# A nanobody against a Nocardia SnoaL-like protein

The target, a SnoaL-like domain-containing protein from Nocardia: MGTTPIEPRALTEREIGVVTRLLSAGAAGSADYLAQIPSARIIATWGAGSPSVDVVVSAASATASGVTDGIFASGGVTDRAGAPIGEVMLWVEHGRLSAIEYAWYTDARPTSLPDPAQIEV

The starting nanobody: QVQLQESGGGLVQAGGSLRLSCAASGNIRRIAFMGWYRQAPGKEREFVASINPLGRTEYADSVKGRFTISRDNAKNTVYLQMNSLKPEDTAVYYCAVIVRGESLLVDSVKYWGQGTQVTVSS

Predicted starting complex, target first:
Amino acid sequence: MGTTPIEPRALTEREIGVVTRLLSAGAAGSADYLAQIPSARIIATWGAGSPSVDVVVSAASATASGVTDGIFASGGVTDRAGAPIGEVMLWVEHGRLSAIEYAWYTDARPTSLPDPAQIEV
Amino acid sequence: QVQLQESGGGLVQAGGSLRLSCAASGNIRRIAFMGWYRQAPGKEREFVASINPLGRTEYADSVKGRFTISRDNAKNTVYLQMNSLKPEDTAVYYCAVIVRGESLLVDSVKYWGQGTQVTVSS
């Protein structure tokens, strides 16, 4: 899937809530990633209208140490009836936040990230 | 391109066990999920189990409690341990890969293995 560059912007409240929810599991390095959120910028979407995004963090921000690149945290997404509708994932690279991904089970791609309350960590 | 190689299928009596393996090779950096699907004669291919790189799993209701998916990230290999096998588990089992940024529906599977036959006799 290609990316669609956008004018860099801060994370939305929904994006912050999802990242914070995923980091609440407390895996080693989570506090460092939480501290990166204020300087994080969204620089691309994973296709027009996609809720999945690329993230960059300022080079001046402290990096998380002792972690490997890839998916750092994930959570299952359920609807009000408890049915699984997707999974959200937080990607990291070189100790910095690098992407938020929402993978879906529904027929149509979602246009927004789920409510953090729908995420099971 | 990603290449998938399944192994471990065969004939087993009801109540028995089998372990399937699937090794992925090639351009594997974008693999988000690996999993297993199955297709019985005359039926559509159906989801069995999936696992992400952190070990988070999902299972079809029909196999919960009997099948366990696991992953060896160093070898890019997934395993499906199938216990308490029933005749209705008879199918060709396919290893599947979904790359990041895709739906988790069967139509979004990017790479399929060739399939391995599992036959459960009563």

The site lay across the target's strands and neighbouring loops, mixing aromatic and acidic residues. Numbering is sequential along each chain.

Structures and effects on binding were computed, not measured, and rest on how a prediction model scored the interface. Swaps were made in the template, the best nanobody so far. Initially this was the starting design, which had no reliable pose.

## Step 1: leucine 104 to valine

Shortening CDR3 leucine 104 to valine was expected to reduce affinity. Neither version docked convincingly, so contacts offered no explanation.

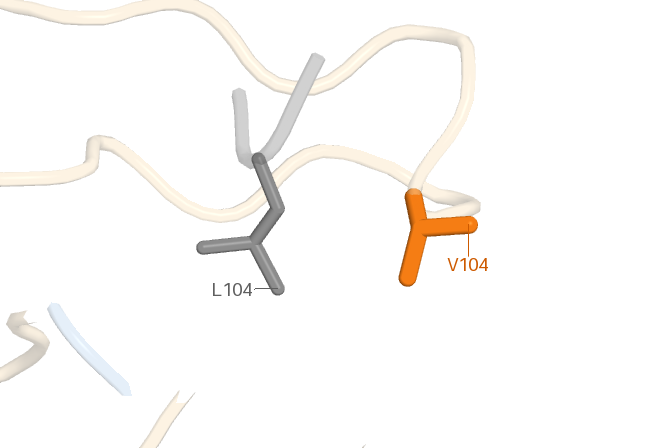
Leucine 104 (gray) to valine (orange), with no target residue (blue in the close-ups) near enough to draw. Throughout, dashed lines are the polar contacts of just the one model drawn; only those that persist from model to model count as bonds in the text.

## Step 2: arginine 100 to leucine, leucine 104 to valine, leucine 105 to isoleucine

These CDR3 swaps were inferior by the score. They removed a charge and added two beta-branched side chains, but placement stayed uncertain.

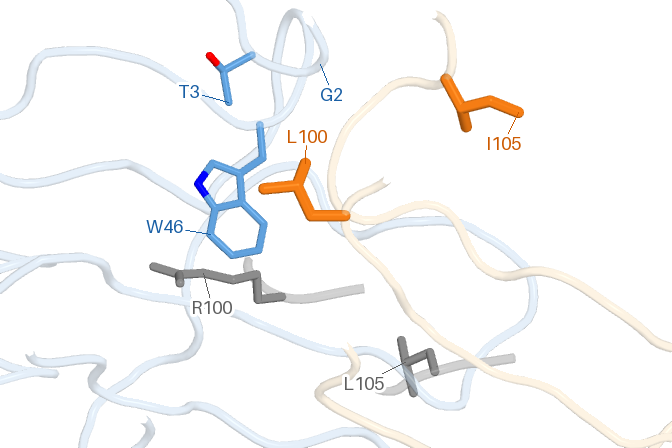
Arginine 100 to leucine and leucine 105 to isoleucine, with target Gly2, Thr3 and Trp46.

## Step 3: arginine 30 to glycine, leucine 54 to phenylalanine, serine 103 to arginine

With one swap in each CDR, predicted affinity fell. No dependable interface emerged to show why.

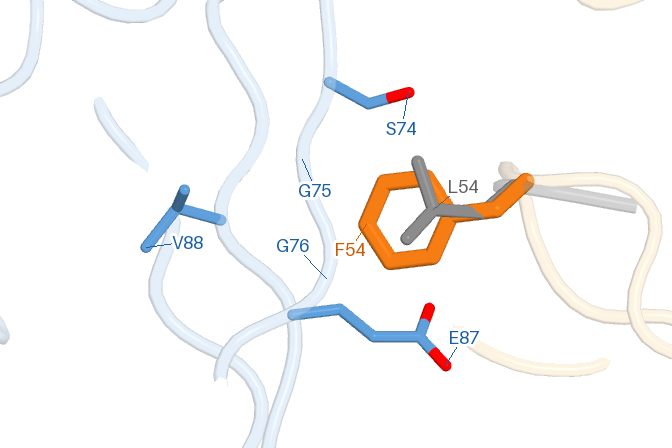
Leucine 54 to phenylalanine, with target Ser74, Gly75 and Glu87.

## Step 4: arginine 56 to serine, leucine 105 to phenylalanine

The pair scored below the template. A smaller, neutral residue in CDR2 and a new ring in CDR3 left the pose unresolved.

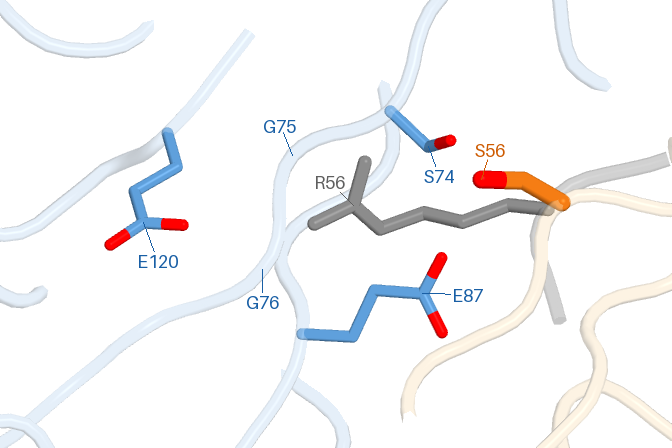
Arginine 56 to serine, with target Ser74, Glu87 and Glu120.

## Step 5: arginine 100 to tryptophan

Tryptophan in this CDR3 position was expected to reduce affinity. Losing a positive charge might matter against an acidic target, though no trustworthy contacts supported that inference.

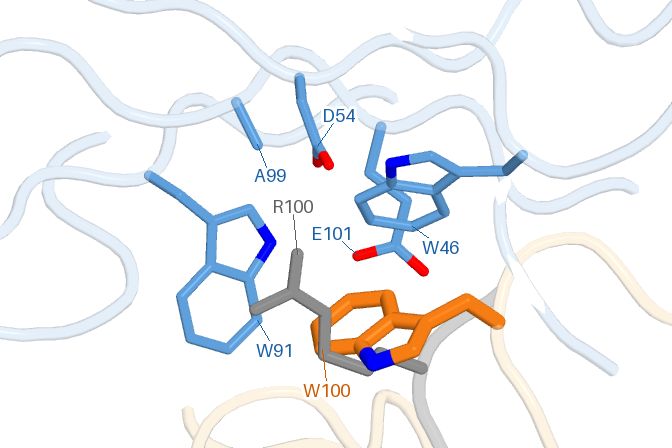
Arginine 100 to tryptophan, with target Trp46, Trp91 and Glu101.

## Step 6: glutamate 102 to tryptophan, serine 103 to aspartate

By the score, this variant was inferior. It added bulk to CDR3 and moved a negative charge one place along, without settling the complex.

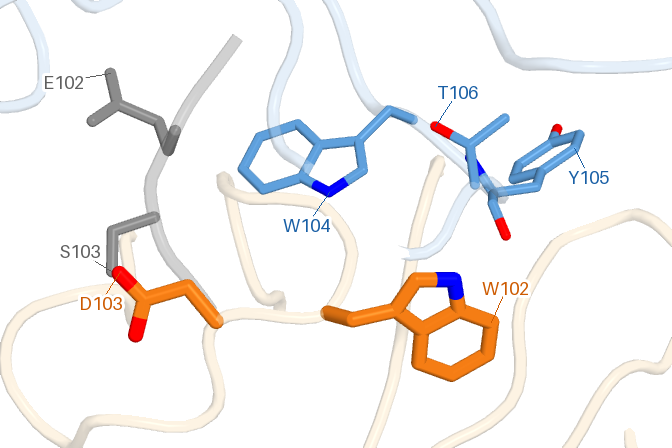
Glutamate 102 to tryptophan and serine 103 to aspartate, with target Trp104, Tyr105 and Thr106.

## Step 7: arginine 100 to tyrosine, serine 103 to asparagine

Lower affinity was predicted for these CDR3 swaps. Both residues can form hydrogen bonds, but no partners could be assigned reliably.

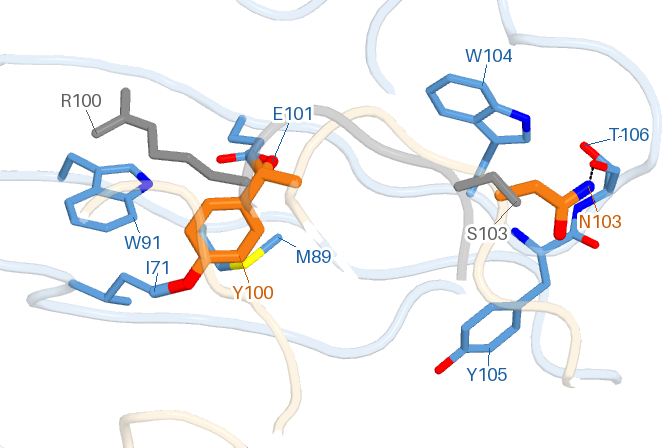
Arginine 100 to tyrosine and serine 103 to asparagine, with target Trp91, Glu101 and Trp104.

## Step 8: arginine 30 to tyrosine, leucine 54 to isoleucine, arginine 100 to histidine

The combination was inferior by the score. It removed two arginines, and the docking remained too doubtful to interpret.

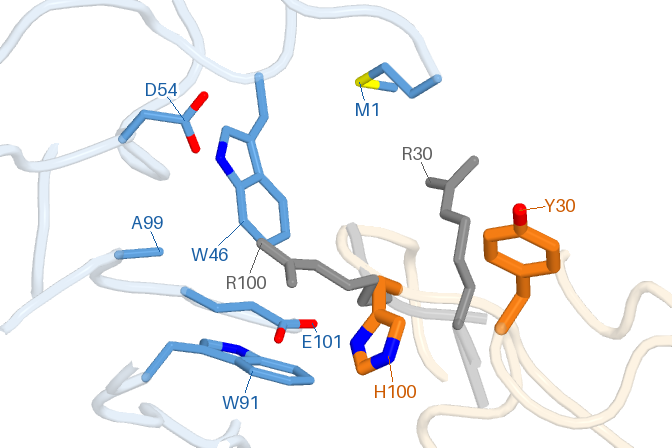
Arginine 30 to tyrosine and arginine 100 to histidine, with target Trp46, Trp91 and Glu101.

## Step 9: leucine 54 to arginine, leucine 104 to alanine

Replacing both leucines was expected to reduce affinity. CDR2 and CDR3 lost hydrophobic surface, but the cause was unclear without a firm pose.

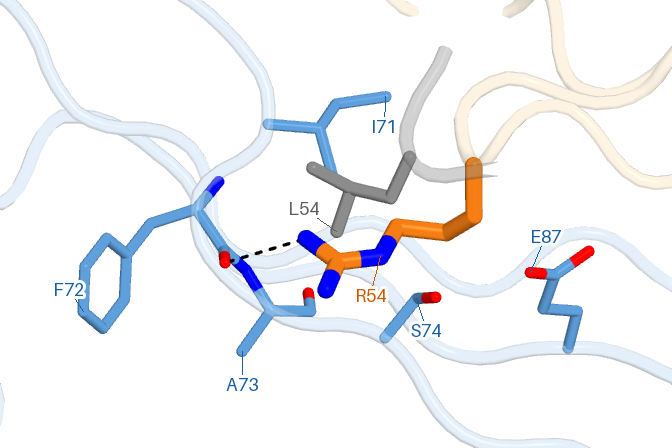
Leucine 54 to arginine, with target Ile71, Ala73 and Glu87.

## Step 10: leucine 54 to phenylalanine, glycine 101 to arginine

These enlargements in CDR2 and CDR3 lowered predicted affinity and yielded no credible contacts. The starting design remained the template.

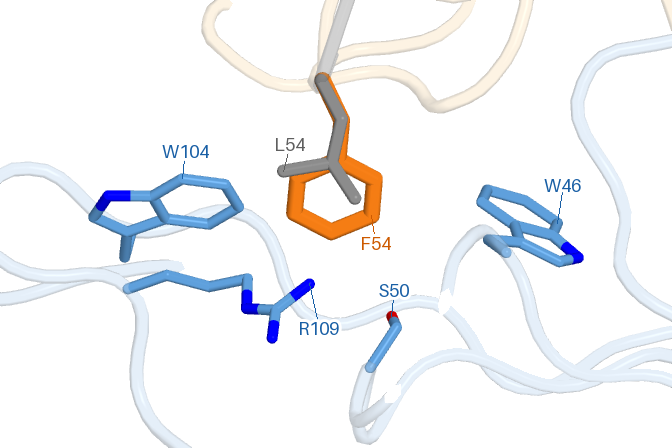
Leucine 54 to phenylalanine, with target Trp46, Trp104 and Arg109.

## Step 11: alanine 32 to serine

This CDR1 swap was expected to enhance affinity, and it became the template. A defined pose appeared, with Ser32 hydrogen-bonded to target Glu101. Serine adds only a hydroxyl to alanine, so it probably supplied a donor for the carboxylate while demanding little extra room.

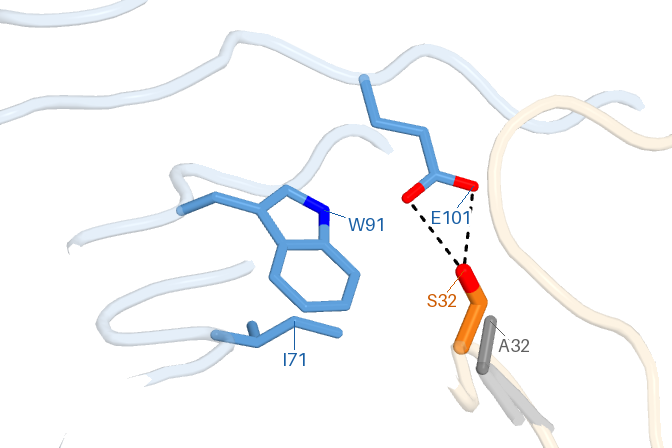
Alanine 32 to serine, with target Ile71, Trp91 and Glu101.

## Step 12: arginine 30 to tyrosine, glutamate 58 to asparagine, aspartate 107 to glycine

The trio was far superior by the score and was carried forward. In CDR1, Arg30 had only grazed target Trp91, whereas Tyr30 packed against it, and neighbouring Arg29 gained a salt bridge to target Glu93. In CDR2, Asn58 kept the glutamate's packing on target Tyr105 but lost that on Pro84. CDR3 position 107 made no consistent contact before or after.

Aromatic packing and the removal of two negative charges near an acidic surface could both have helped, but no swap was isolated. Tyr30 had also appeared in the inferior step 8 variant, so it was no guarantee of improvement.

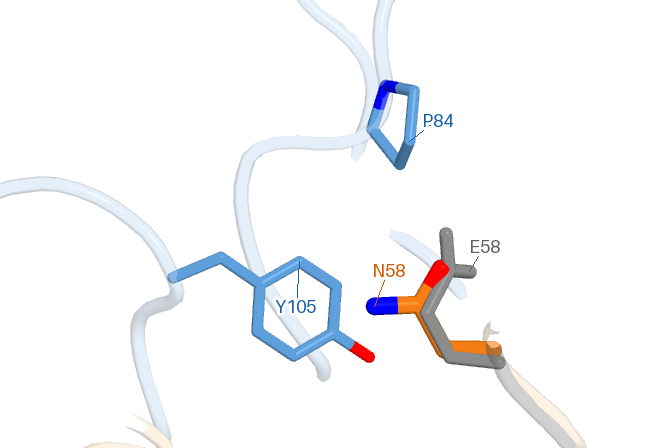
Glutamate 58 to asparagine, with target Pro84 and Tyr105.

## Step 13: glutamate 102 to serine

Expected affinity rose with this CDR3 swap, which joined the template. The glutamate had brushed target Met1, Glu101, Ala103 and Trp104, and the serine lightly touched all but Met1. With no new bond formed, relief of repulsion from target Glu101 was a plausible explanation.

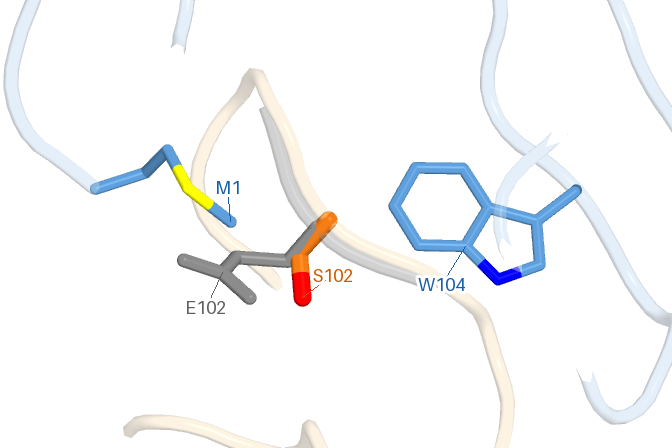
Glutamate 102 to serine, with target Met1 and Trp104.

## Step 14: glycine 101 to asparagine, leucine 104 to isoleucine

This CDR3 pair was expected to reduce affinity sharply and was discarded. The backbone of Gly101 had hydrogen-bonded to target Glu101, but Asn101 found no steady partner. Leu104 had paired its backbone with target Trp104 and packed on Tyr105, while Ile104 merely skimmed target Asp54.

The pose moved, and binder Phe33 left target Glu87, Met89 and Ala103 for Tyr105. Glycine may have allowed a loop shape that asparagine disfavored, although the isoleucine could equally have been responsible.

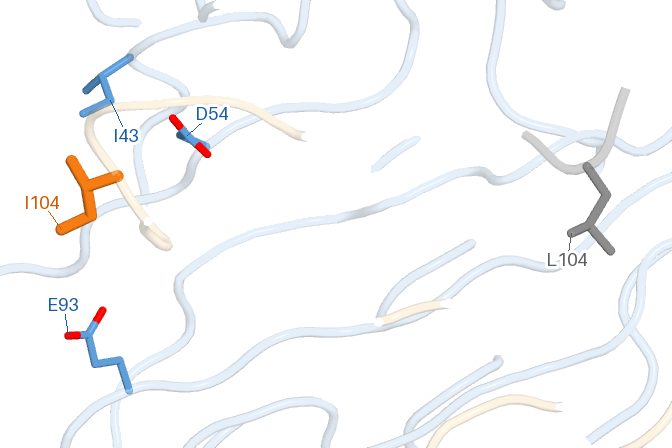
Leucine 104 to isoleucine, with target Ile43, Asp54 and Glu93.

## Step 15: isoleucine 98 to asparagine, leucine 104 to valine

Superior by the score, these CDR3 swaps entered the template. Ile98 had made no lasting contact, whereas Asn98 hydrogen-bonded to target Glu101. Val104 packed on target Trp104, giving up the leucine's backbone bond and its contact with Tyr105.

As the pose shifted, binder Arg29 formed a salt bridge with target Asp69, and Ser32 packed on target Met89. Binder Phe33 lost target Glu87 and Met89, Arg56 lost its bond to the target Ser74 backbone, and framework Glu44 approached the like-charged target Asp107. The new donor for Glu101 may have outweighed these costs. Valine alone had been inferior in step 1, but on a different template, so its share remained unknown.

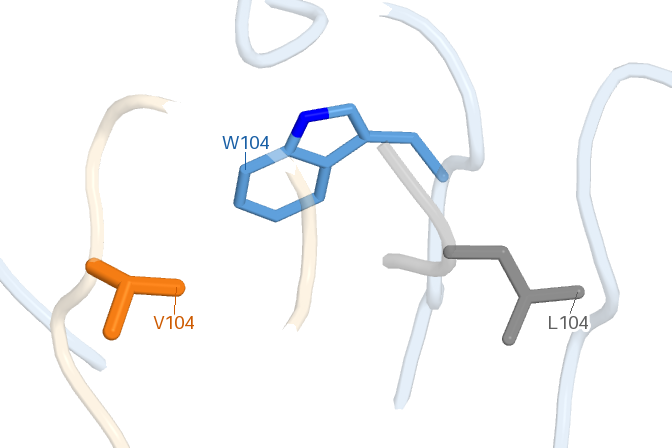
Leucine 104 to valine, with target Trp104.

## Step 16: serine 108 to glutamate

A large loss of affinity was predicted for this CDR3 swap, and it was dropped. Ser108 had packed on target Ala103 and Trp104 and formed a backbone hydrogen bond with the latter. Glu108 kept only a glancing contact with Trp104.

The nanobody shifted, gaining CDR2 packing on target Ser74 and Glu87 but pulling Ser32 away from target Met89 and Glu101. A longer, charged side chain probably could not fit where the backbones met.

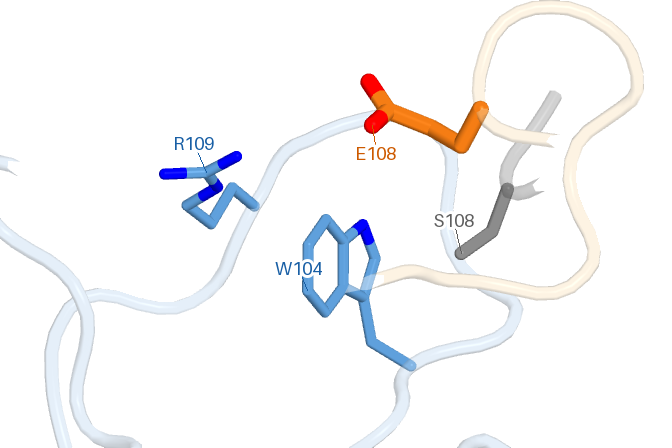
Serine 108 to glutamate, with target Trp104 and Arg109.

## What the target wanted

The best design came from step 15, far superior to the start by the score and with a confidently modelled interface: QVQLQESGGGLVQAGGSLRLSCAASGNIRYISFMGWYRQAPGKEREFVASINPLGRTNYADSVKGRFTISRDNAKNTVYLQMNSLKPEDTAVYYCAVNVRGSSVLVGSVKYWGQGTQVTVSS

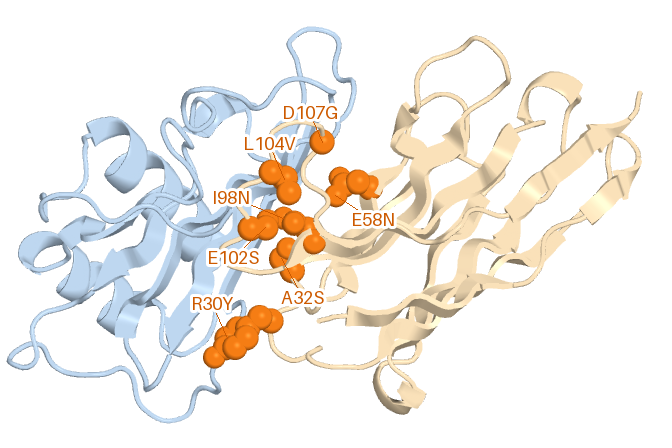
The final complex, with the target pale blue, the nanobody pale orange and the changed side chains as orange spheres.

The predictions favored compact, neutral donors at binder positions 32 and 98 for target Glu101. Arginines met other acids, with Arg29 pairing with target Asp69 and Arg100 with Glu93. Arg100 also packed on target Trp46 and Trp91, and every variant replacing it had scored lower, albeit in uncertain poses.

Aromatic and hydrophobic side chains covered the nonpolar patches. Binder Tyr30 lay on target Trp91, Phe33 on Ala103, Phe47 on Tyr105, Pro53 and Leu54 on Ile71, and Val104 on Trp104. Small polar residues added hydrogen bonds, from binder Ser50 and Asn58 to target Tyr105 and from Asn52 to target Ser74 and Glu87. Binder Gly107 and Ser108 paired their backbones with target Asp107 and Trp104, respectively.

The predictions argued against glutamate at binder positions 102 and 108 and, from combined swaps only, against acids at 58 and 107 or replacing Gly101. Overall they favored a binder with little negative charge at the interface, donors facing the target's carboxylates, and small residues where the backbones met.